The target is a helix-turn-helix transcriptional regulator from Betaproteobacteria, possibly a single domain of it.

Target sequence: MKIGNRIRESREQKTLSQSELARRLGVSQPTVSDWENGKTEPSVDNLRTLAVELDVWFEWIVTGRGPRDFRPEVQEAQREYRVERELPADERHLQAVYRRLPPARREALLEFLKHWS

Starting nanobody, numbered sequentially along the chain: QVQLVESGGGLVQAGGSLRLSCAASGRTFRLKSMGWFRQAPGKEREFVAAINIRYGITYYADSVKGRFTISRDNAKNTVYLQMNSLKPEDTAVYYCAANEYAIINFKNADEIAYWGQGTQVTVSS

Predicted structure:
Amino acid sequence: MKIGNRIRESREQKTLSQSELARRLGVSQPTVSDWENGKTEPSVDNLRTLAVELDVWFEWIVTGRGPRDFRPEVQEAQREYRVERELPADERHLQAVYRRLPPARREALLEFLKHWS
Amino acid sequence: QVQLVESGGGLVQAGGSLRLSCAASGRTFRLKSMGWFRQAPGKEREFVAAINIRYGITYYADSVKGRFTISRDNAKNTVYLQMNSLKPEDTAVYYCAANEYAIINFKNADEIAYWGQGTQVTVSS
């Protein structure tokens, strides 16, 4: 599948006209039409902007390889999840000990810490 | 549902430097571009610089090219404007701006979805 076909497919999936996509990119509508029909190729910067605007991965729009859809809410959630899981070693140890406690002891520990801080 | 908070403005002598910061909070995953406008007394807001969030592609007004640098910290949803070789004509209120569209439409203030409150930059001669 050629770059132009991937641009068209992605644009149509988002229900964008060529004119609206052109407006968002700061180019003319004939420029978008020429890209989609393979008369010209977009610059690397235009391809990066297309990937952002069409919510697709850059590698996919350029090569057709890899996943197509970029979902920013999923990427943000995965980044936040990874950051939360990277605790210092003493905090990981504390968490492991806490998880082994029976529920009643967990409650007692939390109540104790609430008043100690 | 997106808030923009600028910082770093102030008074500086001509030839000096300042660094502006803009932190975005709220539902920031929808943002595709951030940047800066400025408004001098008696003038309309004018585009200064913009950056796209995913790839860091930058755009500058001709009047600031070579002197100002926009950059981003993706981990903090923060953009920076490093202003060097400041001139009295750079004196303005600088506004952070953000949009859910790609960066090229950033040059039109009417297309901007979110504005900060502004920070004063004053360059004395």

None of these binders was made or tested, so every structure and binding effect described here is a prediction.

The first mutant combined R54Y and Y55L in the binder's CDR2. R54 had hydrogen-bonded to the backbone of target A51 and V56 and rested against V52 and F70, while Y55 lay on target R48 and V52. The mutant ranked worse than the starting design, and the model could not place it reliably. Losing arginine's backbone hydrogen bonds is a plausible cause, though the two substitutions were not separated.

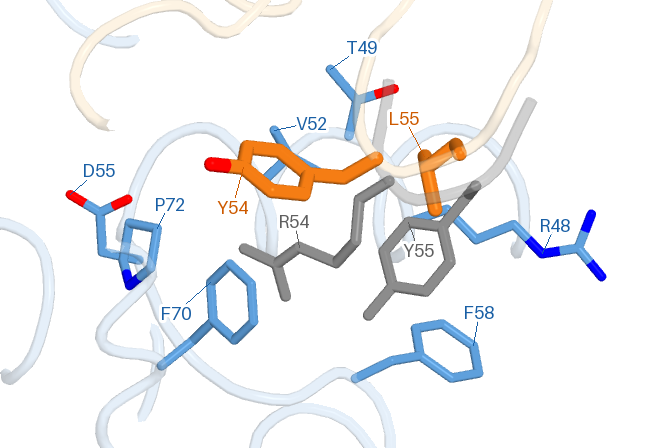
R54Y and Y55L near target R48, V52, F58 and F70, with old side chains in gray, new ones in orange and target residues in blue. Dashes in these pictures mark polar contacts in a single prediction; the description keeps to bonds found in a majority of the models.

K32M changed a CDR1 lysine that formed a salt bridge with target D55, hydrogen-bonded to the backbone of V52 and E53, and touched V52, all close to the like charge of K14. The mutant was expected to be a weaker binder. No dependable pose emerged. Methionine has similar reach but no charged amino group, suggesting that those polar contacts outweighed any repulsion from K14.

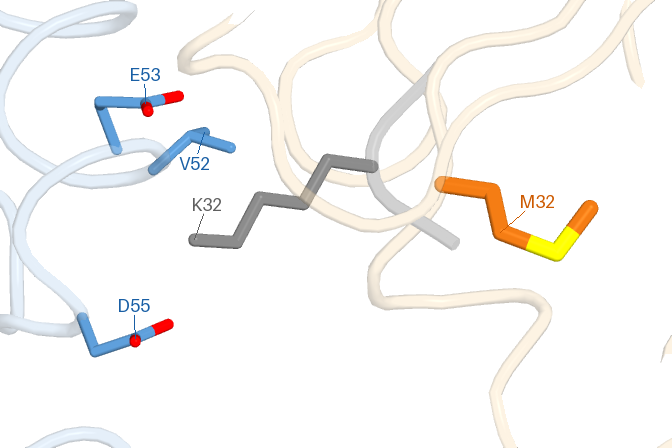
K32M overlaid on the earlier pose, beside target V52, E53 and D55.

Y55F removed the hydroxyl from the binder tyrosine lying on target R48 and V52. The ranking hardly moved, and the starting sequence remained the working design. Phenylalanine kept both contacts, so the hydroxyl apparently added little in this setting.

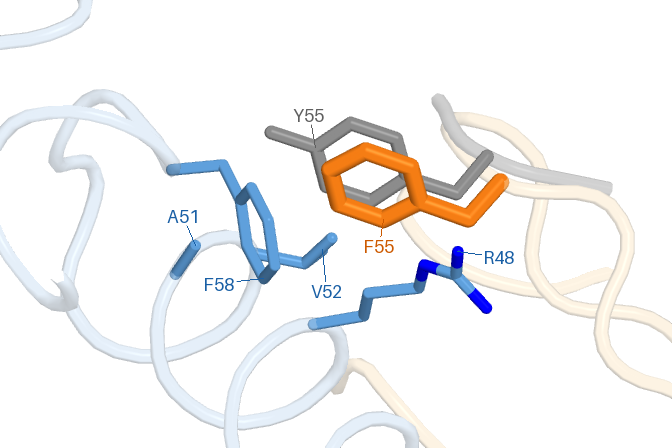
Y55F with target R48, A51, V52 and F58.

K32I returned to the binder lysine that paired with target D55 and reached the backbone of V52 and E53. This mutant scored below the working design. Its placement was again uncertain, and a second hydrophobic replacement faring this way pointed to a need for charge or a hydrogen-bond donor here.

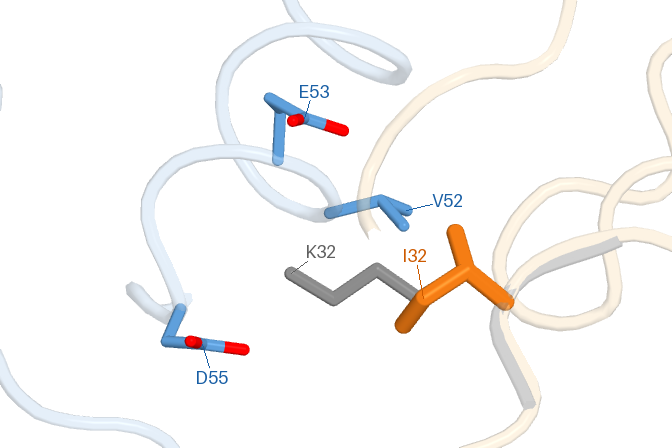
K32I overlaid on the earlier pose, beside target V52, E53 and D55.

N52L and I53T came together in CDR2, where N52 only grazed target V52 and I53 had no lasting contact. The pair ranked better and became the working design. L52 settled against target T49 and V52, while T53 stayed out of contact. Binder Y55 also gained a hydrogen bond to the backbone of target F58, and binder Y59 gained one to T49. Leucine probably suited this partly nonpolar helix surface, although its effect was not isolated.

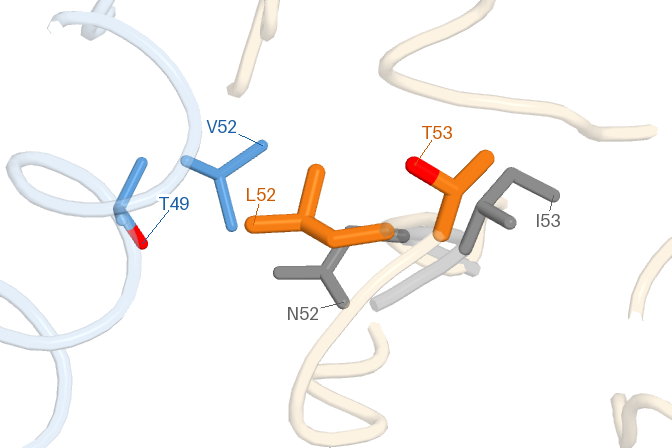
N52L and I53T with target T49 and V52.

K32D and I57D put two acids into the binder. K32 still held its salt bridge to target D55 and a hydrogen bond to the E53 backbone, and I57 in CDR2 leaned on target D45 and R48. By the model, this mutant was far less likely to bind. It had no trustworthy pose, but each aspartate would have faced an acidic target residue, making repulsion a reasonable explanation.

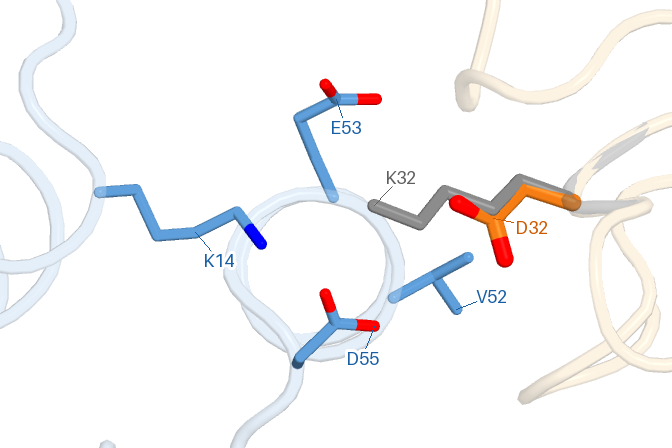
K32D overlaid on the earlier pose, beside target K14, V52, E53 and D55.

The next mutant carried Y55A and Y101L. Binder Y55 covered target R48, V52 and F58 and bonded to the F58 backbone, while Y101 in CDR3 lay against target R24. It ranked worse. L101 still touched R24, but A55 offered only a backbone hydrogen bond to R48. Alanine was probably too small to cover the patch, though Y101L may have contributed.

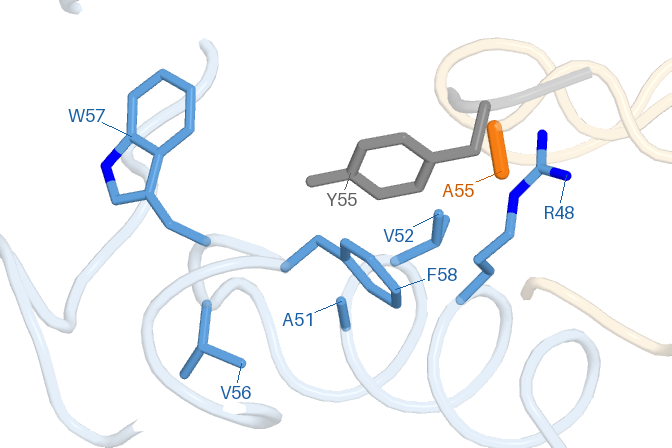
Y55A with target R48, V52 and F58.

I57N and E111W replaced the binder isoleucine touching target D45 and R48 and the CDR3 glutamate salt-bridged to target R23. The result scored below the working design. N57 hydrogen-bonded to both the side chain and backbone of D45 and still touched R48, while W111 rested on R23. The new hydrogen bonds may not have repaid the cost of shedding water, but either substitution could have been responsible.

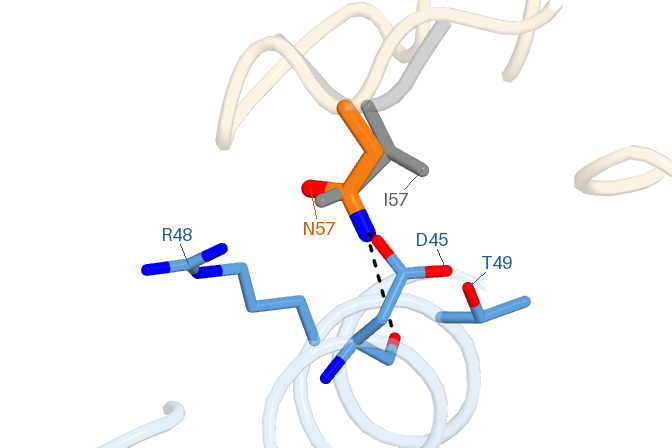
I57N with target D45, R48 and T49.

L52N restored the binder's original asparagine, alongside I103T in CDR3. L52 had sat on target T49 and V52, and I103 had shared a backbone-to-backbone hydrogen bond with target R24. This mutant was expected to be a much weaker binder. Both new residues merely brushed the target, and binder Y55 lost its bond to the F58 backbone. The grip seemed to have loosened in two places at once.

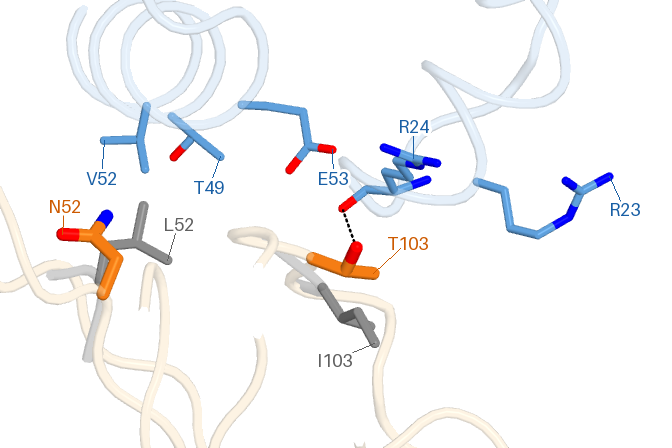
L52N and I103T with target R24, T49 and V52.

I103K alone changed the binder residue whose backbone bonded to that of target R24. It ranked about level with the working design and was not kept. Lysine preserved the bond and added contact with target L25, which apparently made little difference in this background.

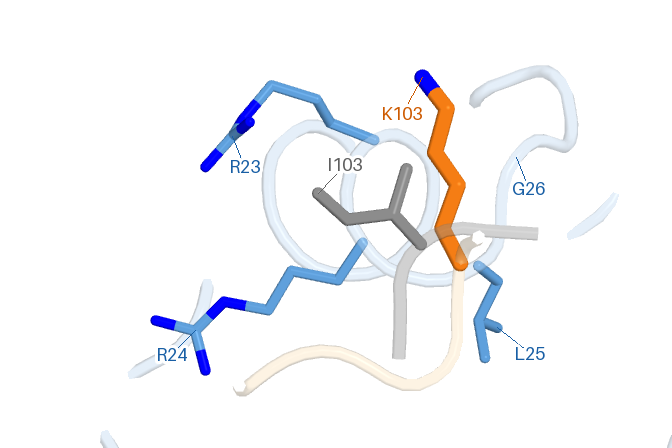
I103K with target R23, R24, L25 and G26.

I57L was paired with A109E. Binder I57 touched target D45 and R48, whereas A109 in CDR3 made no consistent contact. The mutant scored above the working design and replaced it. L57 touched only D45, E109 made no stable contact, and binder Y59 lost its hydrogen bond to target T49. These contacts did not explain the gain.

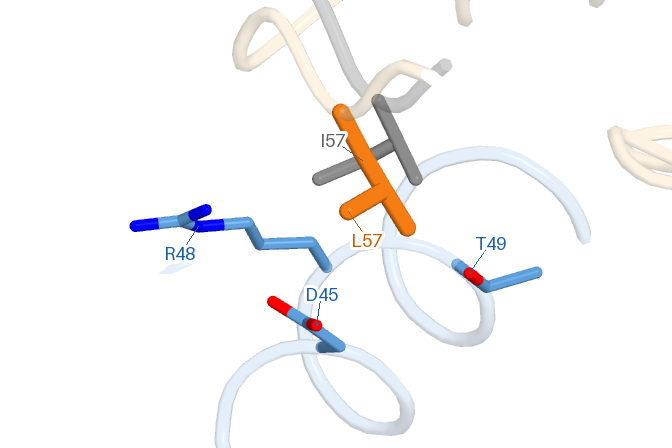
I57L with target D45, R48 and T49.

Y55F was tried again, now that the binder tyrosine lay across target R48, A51, V52 and F58 and hydrogen-bonded to the F58 backbone. This time it ranked worse. Phenylalanine kept the packing but could not make the bond, and binder A102 lost its packing against target E53. An aromatic ring in this pose may have needed its hydroxyl, which had no such partner in the earlier test.

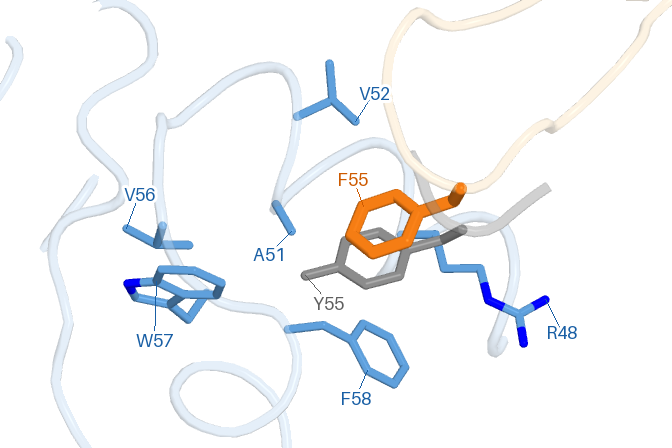
Y55F with target R48, A51, V52 and F58.

T28Q and Y101D changed a CDR1 threonine with no regular contact and the CDR3 tyrosine resting on target R24. The model judged this mutant much less likely to bind. Q28 just reached target E76 and D101 still touched R24, but binder A102 lost its packing on target V52 and E53. An acid near E53 may have displaced the loop, though the substitutions were not tested apart.

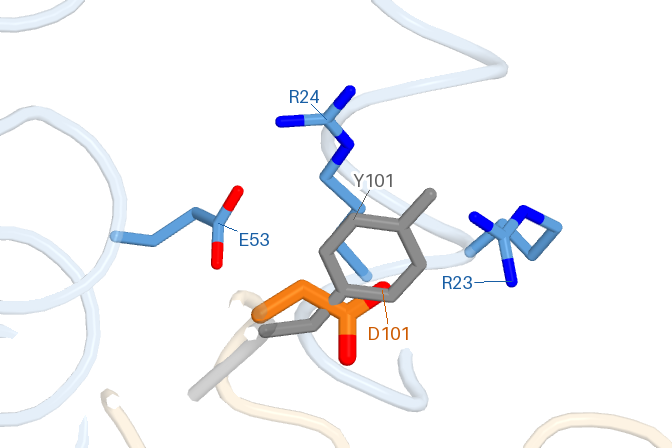
Y101D with target R23, R24 and E53.

I103K was revisited in the current working design, where binder I103 had only slight contact with target R24. It ranked better and was carried forward. K103 made the backbone-to-backbone hydrogen bond with R24 and lay along target L25 and G26, while binder A75 gained a backbone hydrogen bond to target R79. Lysine may have helped here because it restored a bond that had still been intact when it was first tried.

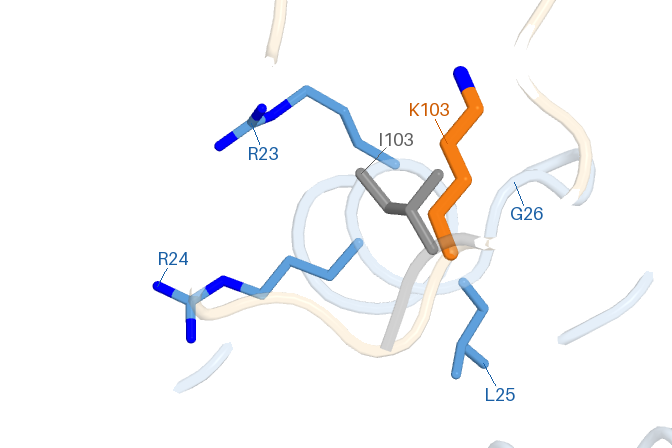
I103K with target R23, R24, L25 and G26.

Y55L and E111Q were then combined. Binder Y55 covered target R48, V52 and F58 and bonded to the F58 backbone, and E111 was salt-bridged to target R23. The mutant was expected to be a stronger binder and became the working design. L55 kept the packing without the hydrogen bond, and Q111 had no persistent contact. Hydrogen bonds from binder A75 to target R79 and binder Y101 to target R23 also disappeared. Leucine may have fitted the patch better than a ring, but the contacts did not account for the improvement, and neither substitution could be credited alone.

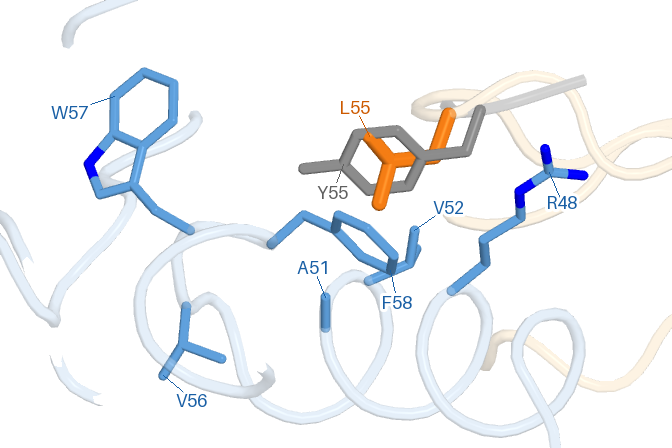
Y55L with target R48, A51, V52 and F58.

That mutant was the best overall, ranking far better than the start with a confidently predicted interface. It carried N52L, I53T, Y55L, I57L, I103K, A109E and E111Q.

Final sequence: QVQLVESGGGLVQAGGSLRLSCAASGRTFRLKSMGWFRQAPGKEREFVAAILTRLGLTYYADSVKGRFTISRDNAKNTVYLQMNSLKPEDTAVYYCAANEYAKINFKNEDQIAYWGQGTQVTVSS

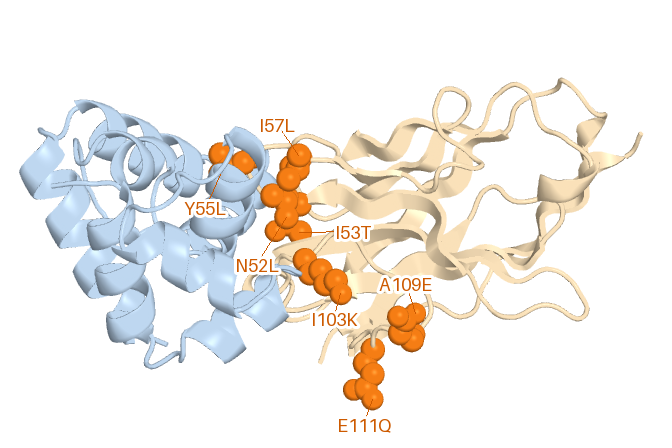
The final complex, with the target in pale blue, the binder in pale orange and side chains that differ from the start as orange spheres.

Against this target, the predictions favor a lysine at binder position 32, pairing with target D55 and bonding to the E53 backbone. They also favor keeping binder R54, which reached the backbone of target A51 and V56, although it was never changed alone. The target helix running through D45, R48 and V52, together with nearby F58, appears to prefer medium-sized hydrophobic side chains, supplied by leucines at binder positions 52, 55 and 57.

In CDR3, the favored arrangement has Y101 on target R24, A102 on V52 and E53, and K103 along L25 and G26 with its backbone bonded to R24. Binder F29, never varied, covered target P72, E73 and E76. The salt bridge to target R23 proved dispensable in the model.

The predictions argue against uncharged hydrophobic residues at binder position 32. On the less certain evidence of paired substitutions, they also disfavor aspartate at 32, 57 or 101, alanine at 55, asparagine at 52 or 57, and threonine at 103. Since Y55F and I103K each fared differently as the rest of the binder changed, a neutral substitution is worth retesting in a new background.